The target was the curli production assembly/transport component CsgG from Dinghuibacter.

Target sequence: MNKPILFICLLSLSVTALRAQTGAPPAQTLKGFFANEAAKTVWLGLDFSQTRWINDPASTPQAMANNVFPALNNLIVKEVKRYNVGEAFHHVNMDHDFTGVEENYGKLAVDSLHSTNSDDATRLKEADIRRIVSGLNMGNRTGYGVLLVVEGLDKTGKRVTTWATIVDMGTRTVLFTRRVEGKVGEAFGERNYWAAGIRNILDGIKDRFYKEWKKKYS

Starting nanobody (VHH), numbered sequentially along the chain: QVQLQESGGGLVQAGGSLRLSCAASGRTFILPSTGWFRQAPGKEREFVAAVRLFDGSTYYADSVKGRFTISRDNAKNTVFLQMNSLKPEDTAVYYCAGFRKARTTFRPEDADYWGKGTQVTVSS

Structure prediction before any mutation:
């Protein structure tokens, strides 16, 4: 009768060993992410499935959804020097795969996208991020993934709010998630306006938040 | 409730060019992939080209690679198929197709939305 207790007590080690024994990939840890900055990671993209676009009369929900949001994801891979996710998370060995966020994009409720409530810029909780990640199509990928869940595009608050999120792709679990916001600046056009917020988020992670997170959670 | 509308078909001599357009509209018309299929008389509908929404990746059937170019105009929410060096065997009805799931392989049965089609005829 000691087998169940032994399996429970060794569950963290036994889960890793059981996965290797059954062909399942090893589980990833947040401490492992910070300990191995050379590890290959995947940029999973900007997830807009729960986004609110707040108090912006300059466009339409359809134009944002059909043009601006896709263009923001495209911009990050086309202008990688300016929007360098690998540098932001101190993991420069980074590829991308937008399959999951592209599929989640089909779930965006365009009729509910535009909001007149500034509180919508901070409406999501960690549980919402876990739900988004658990439903994200990552195919057969294993290892670390990184995404930004876009929470609010707030014209009156002059900010973008996102959840910077590190995942174990093999288990579809959130290893780490935190709200990070970026000020929007003067820019011409909707794409560039919101892209300034995304760049400021990435710069904030690169220059400050990553080191704070590593210190706290290593 | 996605509506796809093709345009740009017609009659052209071999070696010529045509540009097809597919405009998407509707309240929930967010499509991770949009592409083109074609169907000649007596044949099955076959894949021609597709483009992914977020990273702009493109996919082509071997029979059209190097001659056809697919692109997307985000400002107009329109997908284009530039067809150069046209051959008589390119004669078909060309259909715009939309996919709610992200794809790297494209079969007719996987498409969620279809346009009405536009005729392309390439004369010798």
């Amino acid at each position: 009768m000691n087998k169940p207790i032994l399996f429970i007590c060794l569950l963290s080690l036994s889960v890793t060993a059981l996965r290797a024994q059954t062909g399942a990939p090893p589980a990833q840890t947040l401490k492992g992410f910070f300990a191995n900055e050379a590890a290959k990671t995947v940029w999973l993209g900007l997830d807009f499935s729960q986004t609110r676009w707040i108090n912006d009369p300059a466009s339409t929900p359809q134009a944002m959804a059909n043009n601006v949001f896709p263009a923001l994801n495209n911009l990050i891979v086309k202008e990688v020097k300016r929007y360098n996710v690998g540098e932001a998370f101190h993991h420069v060995n980074m590829d991308h795969d937008f399959t999951g966020v592209e599929e989640n994009y089909g779930k965006l409720a365009v009729d509910s996208l535009h909001s007149t409530n500034s509180d919508d810029a901070t409406r999501l909780k960690e549980a919402d991020i876990r739900r988004i990640v658990s439903g994200l199509n990552m195919g057969n990928r294993t290892g670390y993934g990184v995404l930004l869940v876009v929470e609010g595009l707030d014209k009156t608050g002059k900010r973008v709010t996102t959840w910077a999120t590190i995942v174990d792709m093999g288990t579809r679990t959130v290893l780490f998630t935190r709200r990070v916001e970026g000020k929007v600046g003067e820019a011409f056009g909707e794409r560039n306006y919101w892209a300034a917020g995304i760049r400021n988020i990435l710069d904030g992670i690169k220059d400050r938040f990553y080191k704070e997170w590593k210190k706290k959670y290593s | 409730q996605v509506q796809l509308q093709e345009s740009g078909g017609g009659l052209v001599q071999a070696g010529g060019s045509l540009r097809l357009s597919c405009a998407a509209s509707g309240r929930t018309f967010i499509l991770p992939s949009t592409g083109w299929f074609r169907q000649a008389p007596g044949k099955e509908r076959e894949f021609v080209a597709a483009v992914r929404l977020f990273d702009g990746s493109t996919y082509y059937a071997d029979s059209v690679k190097g001659r056809f170019t697919i692109s997307r105009d985000n400002a107009k929410n329109t997908v284009f198929l530039q067809m150069n060096s046209l051959k008589p065997e390119d004669t078909a009805v060309y259909y715009c197709a939309g996919f709610r799931k992200a794809r790297t392989t494209f079969r007719p049965e996987d498409a969620d939305y279809w346009g009405k089609g536009t005729q392309v005829t390439v004369s010798s």

All structures and effects on binding described here were computed, and none has been tested by experiment.

The first mutant combined R27Y in the binder's CDR1 with F54Y in its CDR2, and relative to the starting design it was predicted to bind worse. One change replaced a positive charge with an aromatic ring, and the other added a hydroxyl to an existing ring. Neither design could be placed reliably on the target, so no contact explained the loss.

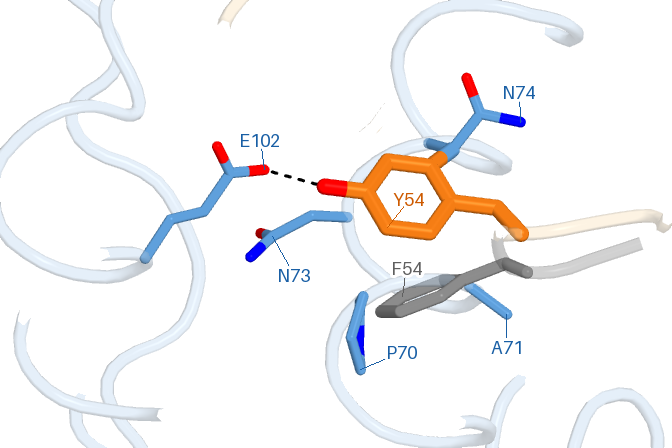
F54Y near target P70, A71, N73, N74 and E102, with the earlier binder laid onto the mutant's pose, the old side chain in gray, the new one in orange and target residues in blue. Here and below, any dashes link polar atoms that lie close in one sampled model; the text goes by what most predictions agree on, which may be fewer bonds.

Modelling of I30L, in CDR1, indicated impaired binding to the target. Leucine kept the size and hydrophobicity of isoleucine while moving the branch away from the backbone. The binding mode was uncertain with either isomer, and the starting design remained the running best.

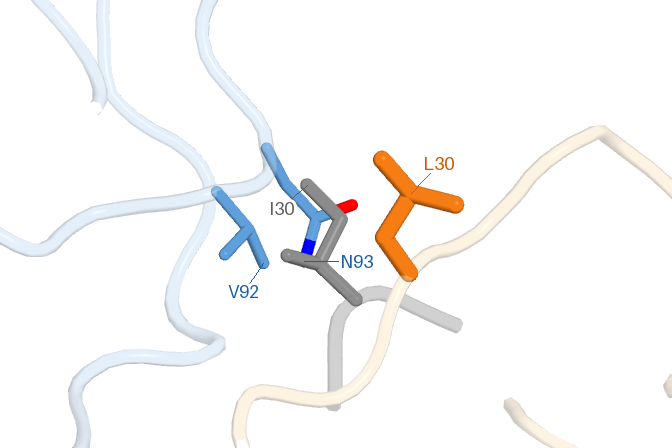
I30L near target V92 and N93, with the earlier binder laid onto the mutant's pose.

The mutant carrying F29D in CDR1 and D55I in CDR2 was computed to be a weaker binder than the running best. One loop traded a hydrophobic side chain for a carboxylate and the other did the reverse, but no dependable complex emerged to show which mattered.

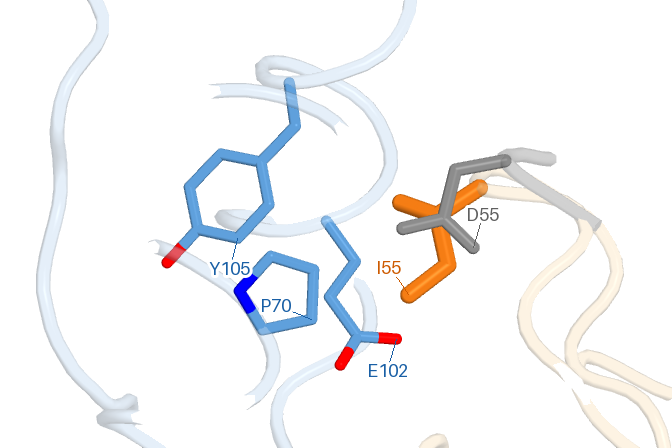
D55I near target P70, E102 and Y105, with the earlier binder laid onto the mutant's pose.

The next change was R52Y in CDR2, and its predicted effect was a looser hold on the target. A flexible cation gave way to a neutral aromatic group. With the binder's position still unresolved, the loss could not be traced to any target partner.

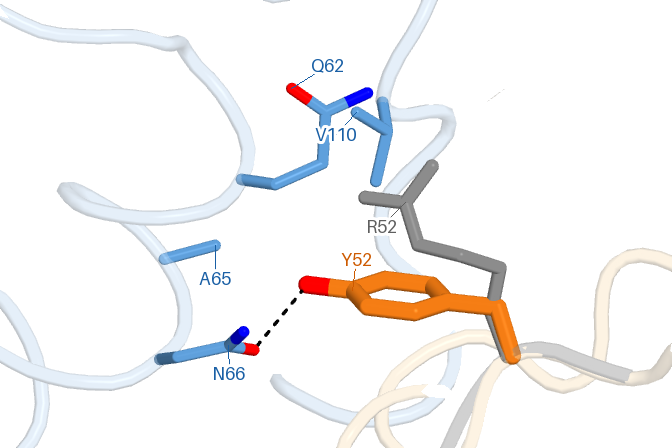
R52Y near target Q62, A65, N66 and V110, with the earlier binder laid onto the mutant's pose.

With R27I, the binder was expected to hold the target less firmly. An aliphatic replacement for this CDR1 arginine left the docking uncertain, as the earlier tyrosine pair had, and the structures offered no explanation.

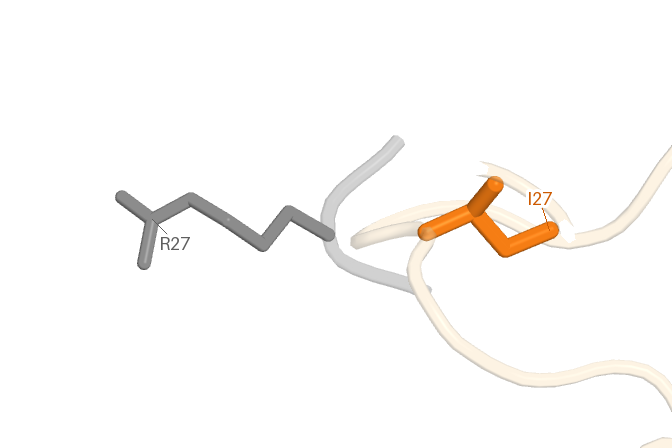
R27I, with the earlier binder laid onto the mutant's pose and no target residue near enough to draw.

Relative to the running best, still the starting design, F54V was predicted to bind worse. Valine offered much less nonpolar surface than phenylalanine, but neither complex was defined well enough to show whether that was the cause.

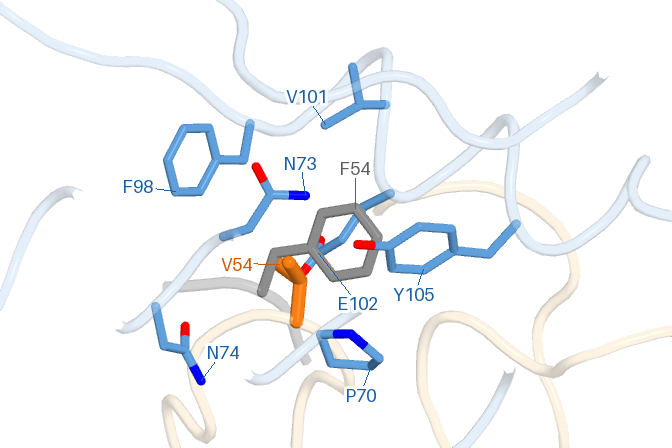
F54V among target P70, N73, N74, F98, V101, E102 and Y105.

For L53I together with G56I, both in CDR2, modelling indicated greatly improved binding, and the pair was carried forward. The binder, previously without a reliable position, now settled against a largely helical surface. Its I53 lay against target P70 and Y105, with a backbone hydrogen bond to target N74, while its I56 rested on target N74 and V77.

Isoleucine at position 56 supplied nonpolar surface where glycine had no side chain, and branching close to the backbone at both positions may have restrained the loop in a suitable shape. Because the changes arrived together, neither could be credited alone.

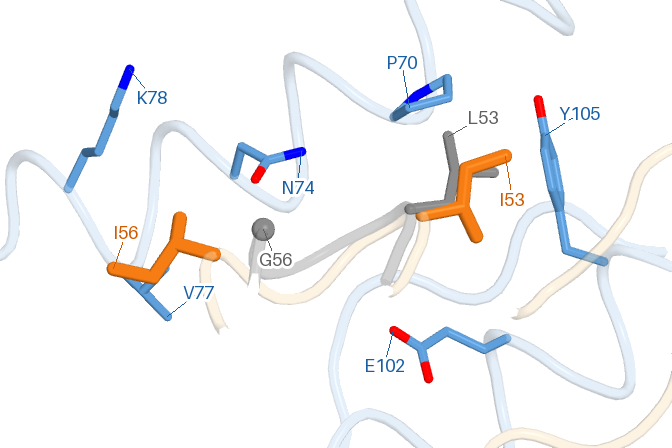
L53I and G56I among target P70, N74, V77, K78, E102 and Y105.

The R52L mutant was computed to be a far weaker binder than the new running best. Binder R52 had formed salt bridges with target D97 and E102 and a hydrogen bond to target T99. Leucine could supply neither the charge nor the side-chain donors, and the complex was no longer well defined. This acidic patch apparently called for a positive partner.

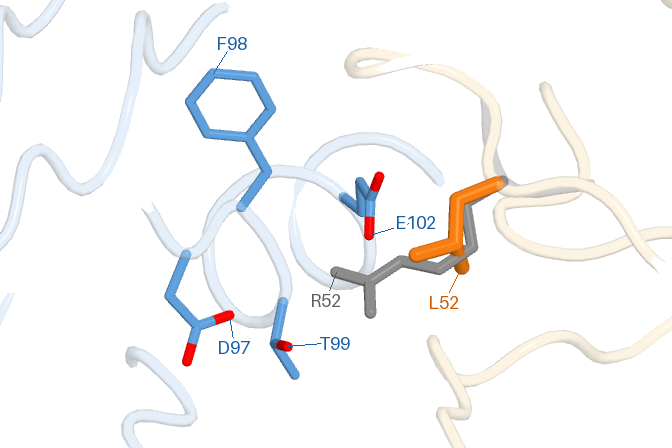
R52L near target D97, F98, T99 and E102, with the mutant laid onto the earlier design's pose.

The change I30L was then made on the running best, and its predicted effect was a tighter hold, so it was kept. Binder I30 had touched target A65 and Y105. L30 lay against target N66 and Y105 and added a backbone hydrogen bond to Y105, while neighbouring binder F29 came into contact with target G106.

Moving the branch outward plausibly let CDR1 sit more snugly on the helices. The same change had been unfavourable in the starting design, which suggested that its value depended on CDR2 first fixing the binder's position.

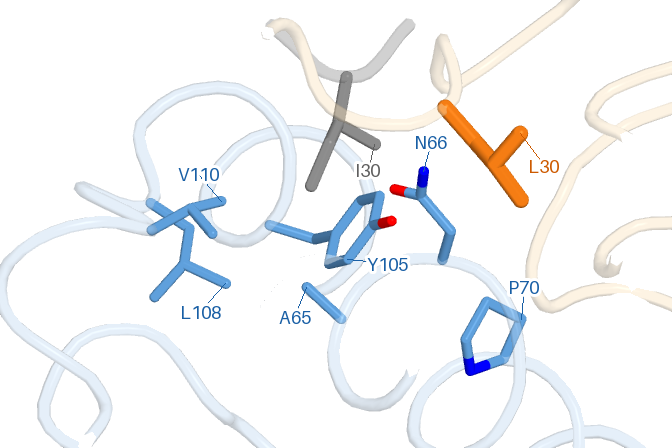
I30L among target A65, N66, P70, Y105, L108 and V110.

With R52Y and F54V together, the binder was expected to hold the target far less firmly. Binder R52 had been paired with target E102 and hydrogen-bonded to T99. Binder F54 had nestled among target F48, P70, N73, F98, V101, E102 and Y105, with backbone hydrogen bonds to target N74 and E102. The mutant had no reliable placement, probably because it gave up both an ion pair and a ring filling a largely hydrophobic pocket, though their shares could not be separated.

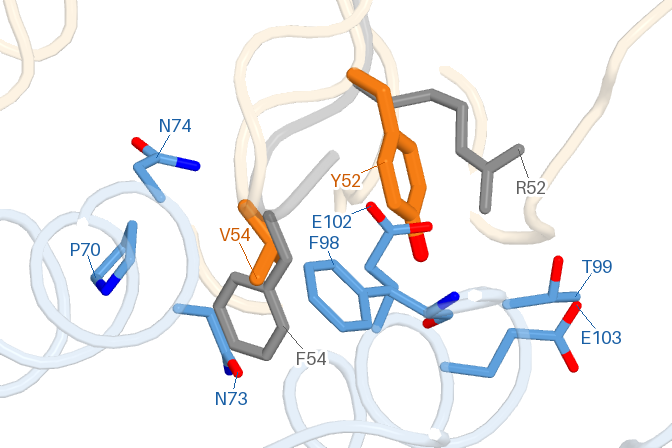
R52Y and F54V near target P70, N73, N74, F98, T99, E102 and E103, with the mutant laid onto the earlier design's pose.

Relative to the running best, the mutant with F29N and D55V was predicted to bind far worse, and it adopted a different pose. Binder F29 had touched target G106, whereas N29 found no lasting partner. Binder D55 had made a hydrogen bond to target H96 and a backbone hydrogen bond to E102, whereas V55 merely leaned on target P70 and E102. Lost packing in CDR1, lost polar bonds in CDR2, or both could have displaced the binder.

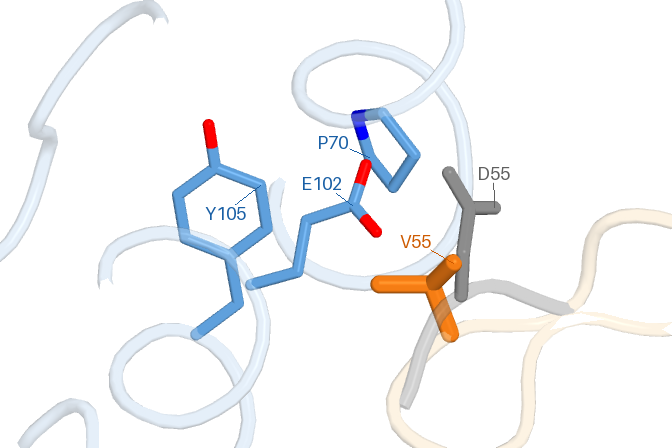
D55V near target P70, E102 and Y105, with the earlier binder laid onto the mutant's pose.

Modelling of R27S with R52Y indicated severely impaired binding and left the binder's position uncertain. Binder R27 had only grazed target D111, while R52 had held target T99 and E102 by a hydrogen bond and a salt bridge. In light of R52L, the loss of R52 was the likelier cause, although R27S was not examined alone.

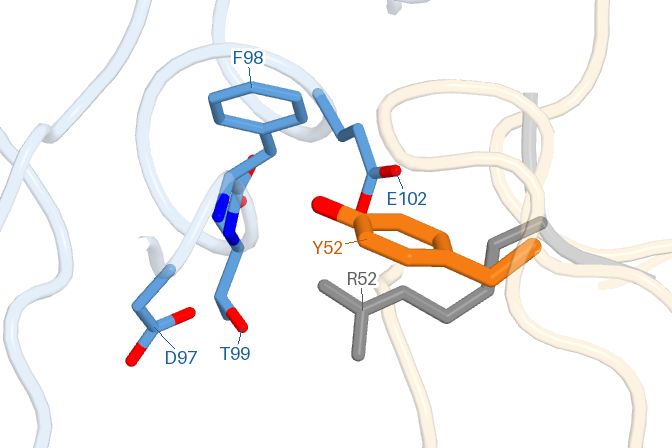
R52Y near target D97, F98, T99 and E102, with the mutant laid onto the earlier design's pose.

The F54T mutant was computed to be a weaker binder than the running best. Threonine preserved the backbone hydrogen bonds at this position, still touched target N73, F98 and E102, and added hydrogen bonds to target E102 and Y105. It gave up, however, the ring's packing against target F48, P70, V101 and Y105.

Nearby, binder P32 gained contact with target E103, but binder D55 lost its backbone hydrogen bond to target E102, and binder I56 and A102 drew away from target N74 and E102, respectively. The new polar bonds seemed a poor exchange for a well-filled pocket.

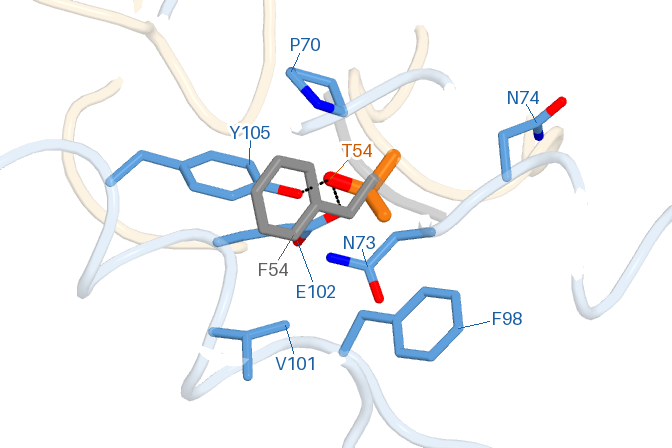
F54T among target P70, N73, N74, F98, V101, E102 and Y105.

The change A102S, in CDR3, was predicted to tighten the binder's hold and joined the running best. Alanine had rested against target T99 and E102. Serine kept that packing and added a hydrogen bond to the glutamate, so a small donor appeared to suit this acidic edge.

Other contacts shifted too. Binder L30 reached target L108 and V110 while leaving N66, and the binder's framework N74 formed a hydrogen bond to the target's N74. Binder F29 and K101 lost touch with target G106 and E103, respectively. The benefit may therefore have come partly from a wider settling of the interface.

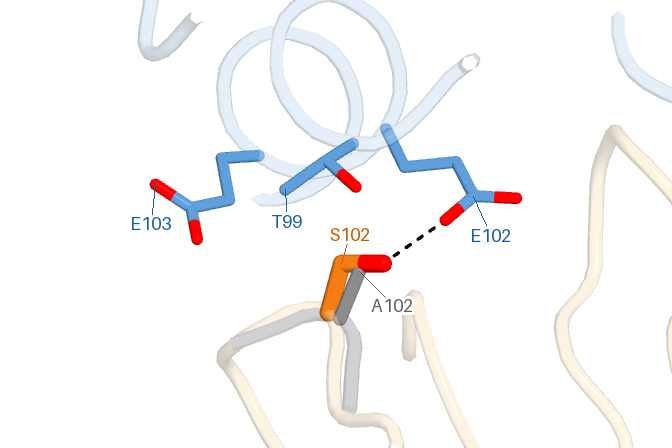
Binder A102S beside target T99, E102 and E103.

With T28V in CDR1 and F106Y in CDR3, the binder was expected to hold the target less firmly. Binder T28 had lain against target Q62, whereas the similarly shaped valine, lacking a hydroxyl, only brushed target N66. Binder position 106 had no persistent target contact with either ring. This pointed to position 28, though an indirect effect of F106Y remained possible.

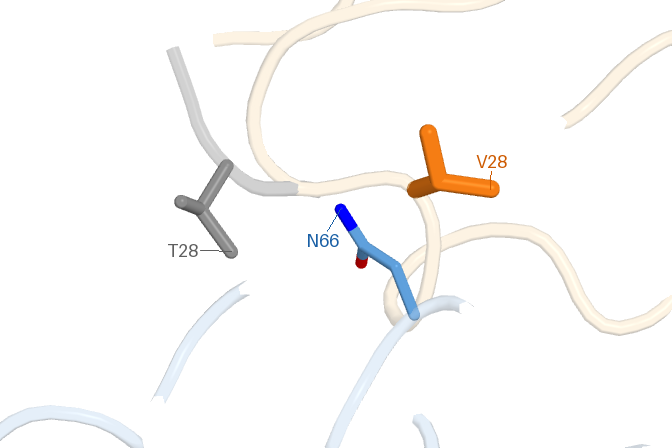
T28V near target N66, with the earlier binder laid onto the mutant's pose.

Relative to the running best, I56N was predicted to bind far worse. Binder I56 had covered target N74, V77 and K78, where the valine and the lysine's methylene chain offered nonpolar surface. With asparagine, similar in size but polar, the binder lost its well-defined position. The site thus appeared to need hydrophobic character as well as bulk.

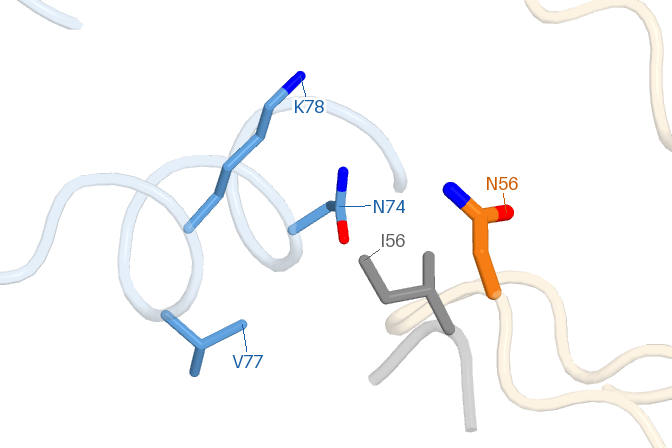
I56N beside target N74, V77 and K78.

The best design overall carried I30L, L53I, G56I and A102S. It was predicted to bind far better than the starting nanobody, and its interface was modelled with confidence.

Final sequence: QVQLQESGGGLVQAGGSLRLSCAASGRTFLLPSTGWFRQAPGKEREFVAAVRIFDISTYYADSVKGRFTISRDNAKNTVFLQMNSLKPEDTAVYYCAGFRKSRTTFRPEDADYWGKGTQVTVSS

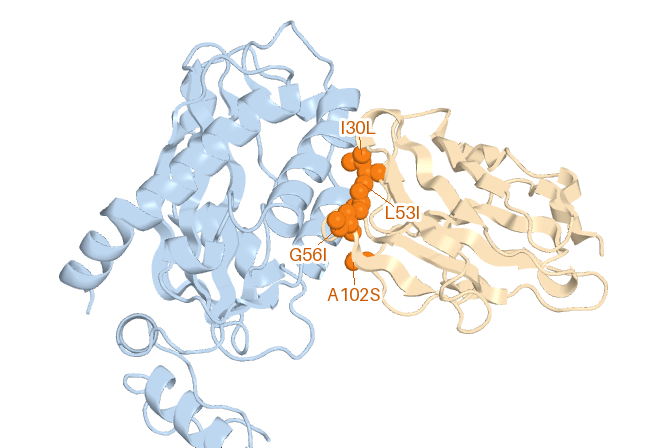
The whole final complex, with the target in pale blue, the binder in pale orange and the side chains that differ from the start as orange spheres.

The predictions favoured an interface carried chiefly by the binder's CDR2. Position 54 was best served by phenylalanine, filling the pocket lined by target F48, P70, F98, V101 and Y105. Branched hydrophobic residues flanked it, I53 against target P70 and Y105 and I56 against target V77 and K78, while backbone hydrogen bonds tied the loop to target N74 and E102. Position 52 called for arginine facing target T99 and E102. Binder D55 was retained, but it lay near the like charge of target E102 and was never varied alone, so its ideal side chain remained open.

Around this core, the models preferred leucine at binder position 30, against target A65, Y105, L108 and V110, and a small hydrogen-bond donor at binder position 102. Binder T28 and P32 added packing, and the binder's framework residues R72, N74 and N77 met the target around N66, N67 and N74. The changes to avoid, by these predictions, were removing the charge at binder position 52, shrinking the ring at 54 even in return for hydrogen bonds, making 56 polar, and replacing F29 and D55 together.